The target is an EthD domain-containing protein from an unclassified Mycobacterium.

Target sequence: MNTEATETPSDQRLLIEILDIDGPLRPEVIAWVRTEVERRSSNPDLGVVEHWVAVSDDSGALGEERSRVLLMHHPVAPVGQIPLPDTPPDWLTMRHTYDAEPVSRLRADGRPEPGTANGLRFVAMNCAEGAEDEFHAWYEEDHLPKFSHVPGVLEGRRLHSPNSPRKHLALYWLEDIDIVGIPEWKAAAGTEWTAEMRKKTFDRDRINFVPFPSGQV

Starting binder sequence: MSEEEIEATVREIFAEFYKNSSGLSEEARREAFEELIKDLKEEGYSEDVIQEVKRKFKNNMEGDND

Co-folded model of the target and the binder:
Amino acid sequence: MNTEATETPSDQRLLIEILDIDGPLRPEVIAWVRTEVERRSSNPDLGVVEHWVAVSDDSGALGEERSRVLLMHHPVAPVGQIPLPDTPPDWLTMRHTYDAEPVSRLRADGRPEPGTANGLRFVAMNCAEGAEDEFHAWYEEDHLPKFSHVPGVLEGRRLHSPNSPRKHLALYWLEDIDIVGIPEWKAAAGTEWTAEMRKKTFDRDRINFVPFPSGQV
Amino acid sequence: MSEEEIEATVREIFAEFYKNSSGLSEEARREAFEELIKDLKEEGYSEDVIQEVKRKFKNNMEGDND
């Protein structure tokens, strides 16, 4: 018996680049990012290219001092950091690259397709040596399901980026970024198992994104 | 040190700390963390590294944003 629910191509590999930018999001940065998205979109090996801008992260410095932009690509094979065509702008201070392979995903019953998302929650972290089995069990049995069932969460994904400094990713596509502040989100984050896992996980980068500005600059 | 060098150094420090402290009680972990800070100062790590270690330890324990 064939199960129609088993995967079609489960090659939901993601290549994510997070660009750290000195100063605020401004016309020259916006134009540069749009040019990069157009260039990358012409490469069929990268698939659909998305762009997002951070509204908050763990630094507390987003706004006048810093901006962060996420570029998301959907390659079928590992790619690594994408070469820039010219000398990088002086205001591009760091590129964090995640050439990530899928681990699991969960979409609660009846949720709309994630392509309509107006928010993206990104989490990257590392797990202490020796705690990997417990880390996997915690994410699969507690963390991913609880966040993925919060109202307005369209889909949750776990990914693994073995060649990045932070190796474990979680992404949540949201109807709206303000969902990260609702009581159900806080309850999902506040389990006793999660509190125990904070003793065994470190080096977090937690970022809330909204769609990159559209239109002409 | 560049921001990238500080980040990498702090990551290595934390990899060792969390490996050695993951089985400890919360009280023992706080004591181990204070000893870590003392050791980093004695070993001559820059104040930028030490302050980033303190900041990330605090942020790691704040649970609302996982």

All structures and changes in binding described here were computed, not measured.

The first trial, N60H, was predicted to impair binding severely. Asn60, in the binder's third helix, had hydrogen-bonded to the target's Arg204 and to the backbone of its Arg198 and Thr201. With histidine there, the binder could not be placed reliably on the target. A ring may fit poorly where a small amide had reached these polar partners. The starting design remained the parent sequence, the best so far and the basis for the next replacement.

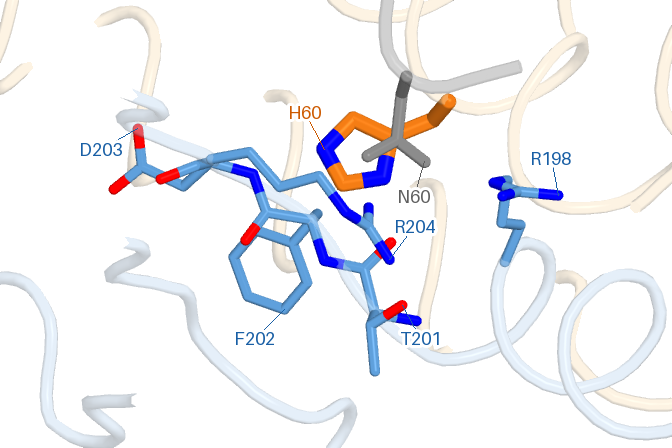
N60H laid onto the earlier pose near target Arg198, Thr201 and Arg204, with the old side chain in gray, the new one in orange and target residues in blue. These views use one predicted model apiece and draw its polar contacts as dashes; the text goes by what most predictions agree on, which may be fewer bonds.

R29I, in the second helix, was predicted to improve binding. Isoleucine lay against the target's Lys199, as arginine had, but without bringing a positive charge near that lysine, which may explain the gain. Elsewhere, binder Arg55 and Asn59 gained hydrogen bonds to the backbone of target Asp58, and the backbone of binder Asp66 gained one to target His143. Ile29 entered the parent sequence.

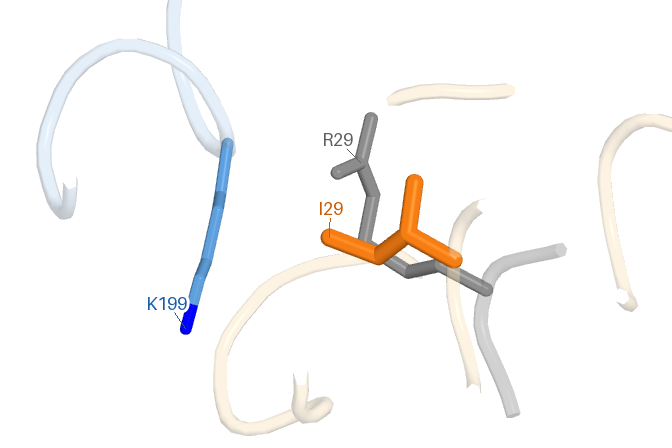
R29I beside target Lys199.

Tried on this new background, N60H again caused a large predicted loss of binding. This time there was a pose to interpret. Histidine rested on target Phe202 and Arg204 and hydrogen-bonded to the backbone of Asp203, while its own backbone bonded to Arg204. Asparagine's bonds to the target backbone at Arg198 and Thr201 were gone, and the new contacts apparently did not compensate. Asn60 stayed.

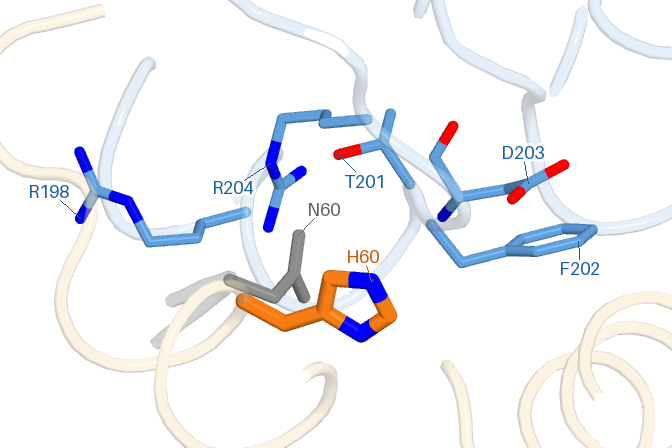
N60H among target Arg198, Thr201, Phe202, Asp203 and Arg204.

Predicted binding was essentially unchanged by D64H, in the binder's C-terminal tail. Aspartate had only grazed target Lys186, Ala189, Arg198 and Arg206. Histidine hydrogen-bonded to Arg206 through its backbone, a contact that needs no particular side chain. The replacement was not kept.

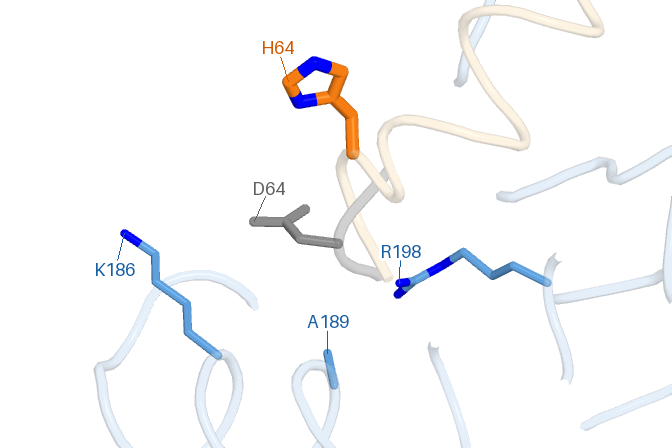
D64H near target Lys186, Ala189 and Arg198.

The next trial, K56F in the third helix, was predicted to impair binding sharply. Lys56 had formed a salt bridge with target Asp203 while sitting near the like charge of target Arg166. The variant gave no dependable model of the complex, so the cause was uncertain, though a bulky aromatic ring may be hard to accommodate between charged groups. The parent sequence was retained.

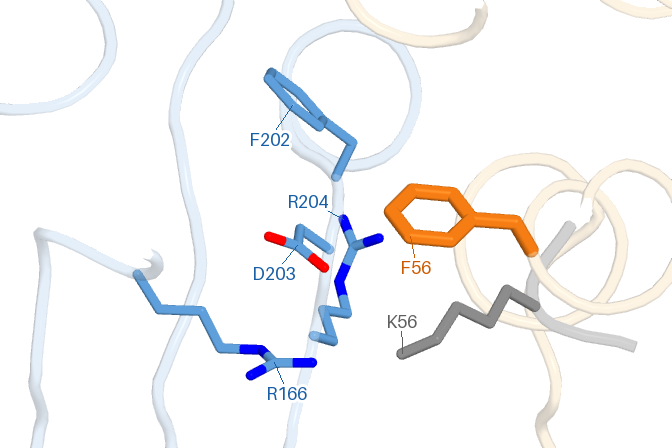
K56F near target Arg166, Phe202, Asp203 and Arg204.

With N60W, predicted binding fell steeply. No trustworthy pose emerged to show what became of asparagine's bonds to target Arg198, Thr201 and Arg204. Tryptophan and histidine are both larger and more rigid than asparagine, so their results together suggested a site with little room for a ring. Asn60 was again retained.

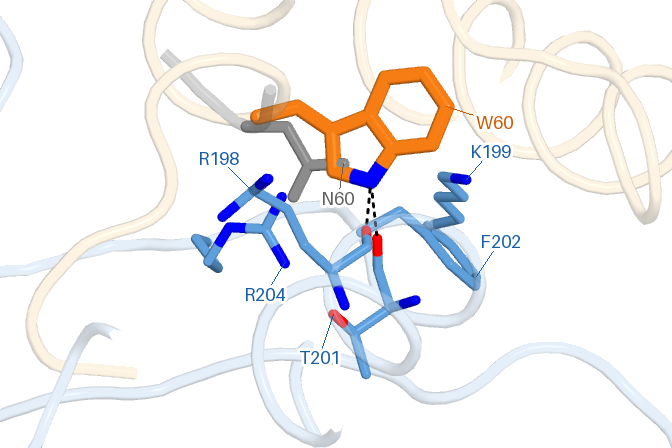
N60W near target Arg198, Thr201 and Arg204.

K56Q and D66G, made together, were predicted to improve binding. Gln56 only brushed target Asp203, giving up the salt bridge but also removing the positive charge near target Arg166. At the binder's C-terminus, Asp66 had formed salt bridges with target Arg198, Arg204 and Arg206, leaned on His143 and Arg204, and bonded through its backbone to Tyr139 and His143. Glycine kept just the backbone bond to His143.

These losses do not readily explain a gain, although relief of repulsion or a more flexible chain end may have helped. Neither replacement could be credited alone. Since Gln56 also lacked the salt bridge, the earlier result with Phe56 more likely reflected bulk or hydrophobicity. Both replacements joined the parent sequence.

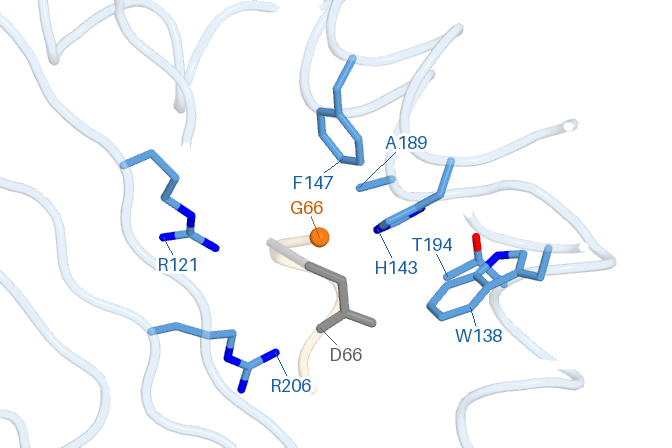
D66G near target Arg121, His143, Phe147 and Arg206.

The pair R11E and N59S was predicted to impair binding greatly. Arg11, in the first helix, had packed against target Pro165 and Asp203 and formed a salt bridge with the latter, despite lying near Arg166. Glutamate still touched Pro165 but set a negative charge beside Asp203. In the third helix, Asn59 had made only glancing contact with target Asp58 and Arg206, whereas serine bonded to Arg206 through both side chain and backbone. Binder Asn65 also gained a hydrogen bond to target Arg204. The charge reversal seemed the likelier cause, and neither replacement was kept.

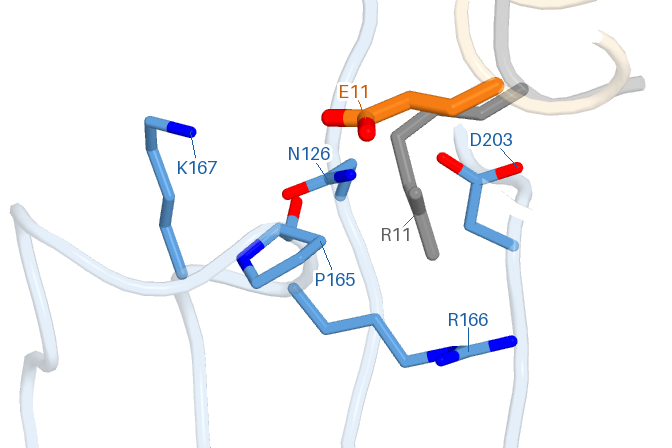
R11E near target Pro165, Arg166 and Asp203.

On its own, N59S left predicted binding about where it was. Serine made the same hydrogen bonds to target Arg206, to no evident benefit, perhaps because such bonds merely replace those made with water. This pointed to R11E as the source of the preceding loss. The parent sequence kept Asn59.

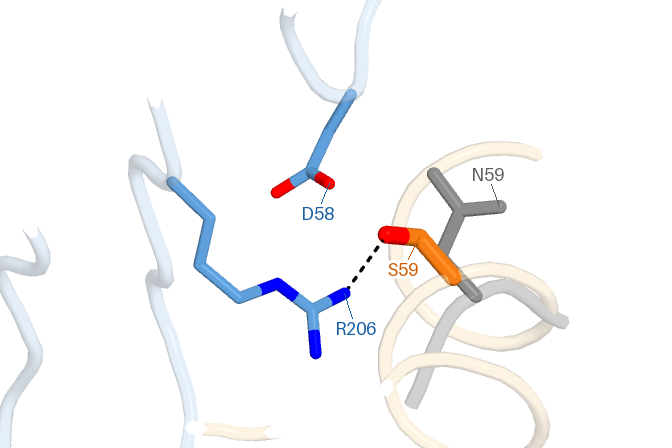
N59S beside target Asp58 and Arg206.

A trial combining I6V and F14Y, both in the first helix, was predicted to impair binding. Position 6 had no lasting contact with the target as either residue, and Tyr14 packed against target Phe202 as Phe14 had. The contacts therefore did not explain the result. The added hydroxyl might suit a nonpolar contact poorly, or the smaller valine might loosen the binder's own packing. Both were dropped.

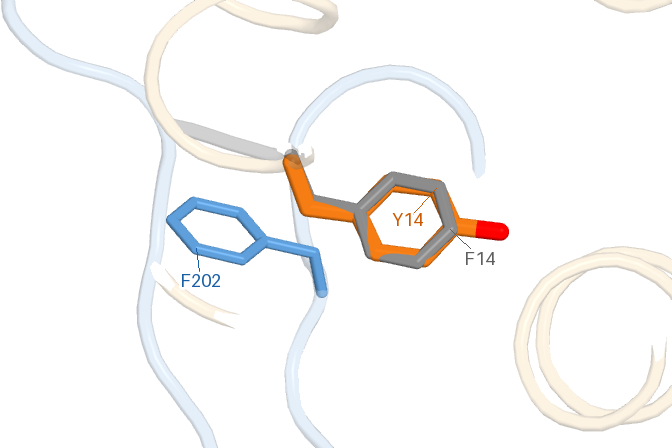
F14Y beside target Phe202.

When R11E was paired with L24I, the predicted impairment was large. Glu11 retained contact with target Pro165 but none with Asp203. In the loop after the first helix, Leu24 had scarcely reached target Lys199, while Ile24 bonded to it through the backbone. Binder Ala15 also lost its contact with target Phe202, and binder Lys19 its salt bridge with target Glu129. L24I was not tested alone, but the repeated loss with Glu11 suggested that Arg11 helps seat the first helix. The parent sequence stood.

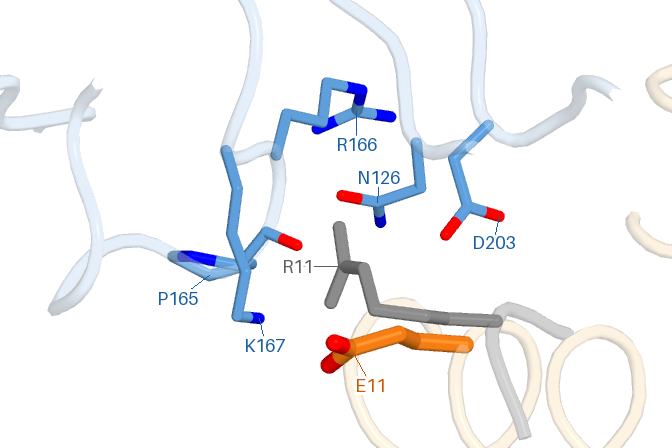
R11E beside target Pro165, Arg166 and Asp203.

I29F was predicted to improve binding. Phenylalanine packed against target Lys199 as isoleucine had, and its flat ring may cover the lysine's hydrocarbon chain better while remaining uncharged. Binder Tyr18 also gained contacts with target Lys200 and Thr201, and binder Ser22 with Lys200, suggesting a closer fit along this target loop. Phe29 was carried into the parent sequence.

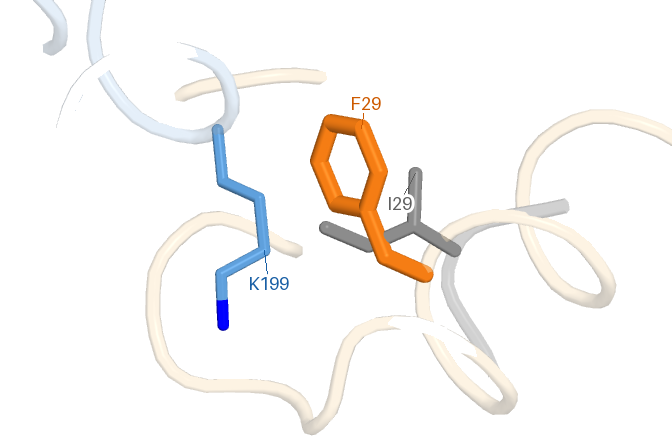
I29F beside target Lys199.

E7M, in the first helix, made no appreciable difference to predicted binding. Glutamate's salt bridge with target Arg166 gave way to methionine packing against target Met94. The polar and nonpolar contacts may have been of similar worth, and Glu7 was retained.

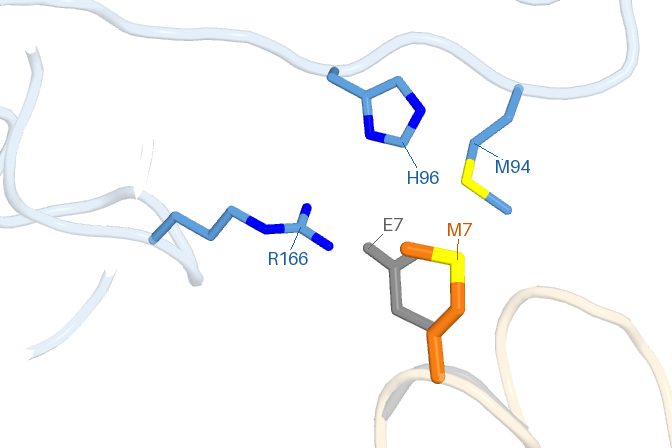
E7M near target Met94, His96 and Arg166.

Together, A15K and G63A were predicted to leave binding much the same. Lys15, in the first helix, touched target Phe202 as alanine had, presumably through the hydrocarbon part of its side chain. In the tail, Gly63's faint contact with target Arg206 became a faint one between alanine and target Arg198. Neither added a substantial interaction, and neither was adopted.

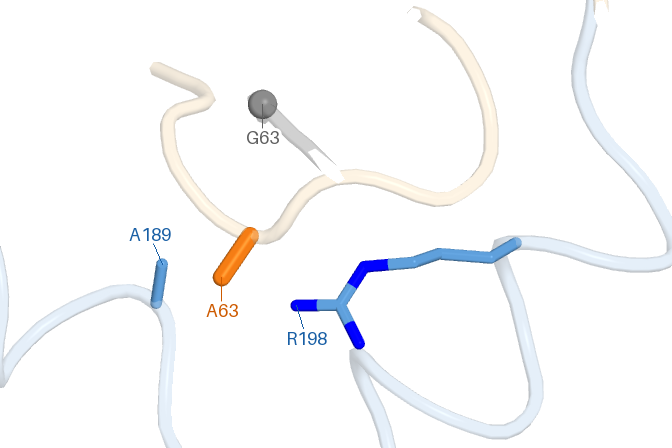
G63A near target Ala189 and Arg198, with the old binder laid onto the new pose.

For E4L, near the start of the first helix, the predicted effect on binding was negligible. Leucine packed against target Met94, which glutamate had hardly reached, but a contact at this edge of the interface may bury too little surface to matter. The parent sequence kept Glu4.

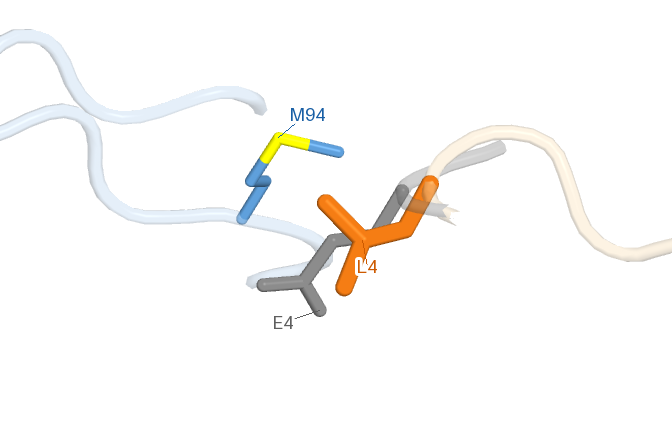
E4L beside target Met94.

The best design thus differed from the start by R29F, K56Q and D66G. It had a confidently modelled interface and was predicted to bind far better than the starting binder.

Final binder sequence: MSEEEIEATVREIFAEFYKNSSGLSEEAFREAFEELIKDLKEEGYSEDVIQEVKRQFKNNMEGDNG

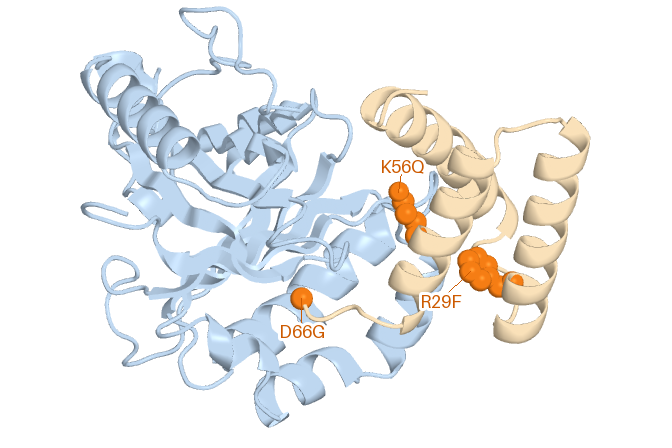
The final complex, with the target in pale blue, the binder in pale orange and the side chains that differ from the start as orange spheres.

The predictions favored a binder built around the target's stretch from Arg198 to Arg206. On the binder's first helix, this meant a positive Arg11 facing target Asp203, with Phe14, Ala15 and the aromatic Tyr18 against target Phe202. Salt bridges flanked that patch, from binder Glu3, Glu7 and Lys19 to target Arg66, Arg166 and Glu129 respectively, although the one from Glu7 proved replaceable. Against target Lys199, binder position 29 did best with an uncharged, hydrophobic side chain, phenylalanine ahead of isoleucine and both ahead of arginine.

At binder position 60 the predictions favored the small polar asparagine, which still hydrogen-bonded to target Arg204 in the final model. Neutral Gln56 and Gly66 were favored as a pair, with the glycine's backbone bonding to target Tyr139 and His143, so an acidic side chain at the end of the tail appeared unnecessary despite the nearby target arginines. The predictions argued against rings at binder positions 56 and 60, a negative charge at 11 and, less strongly, the combination of Val6 and Tyr14. Extra hydrogen bonds to target Arg206 and extra packing on target Met94 brought no predicted gain.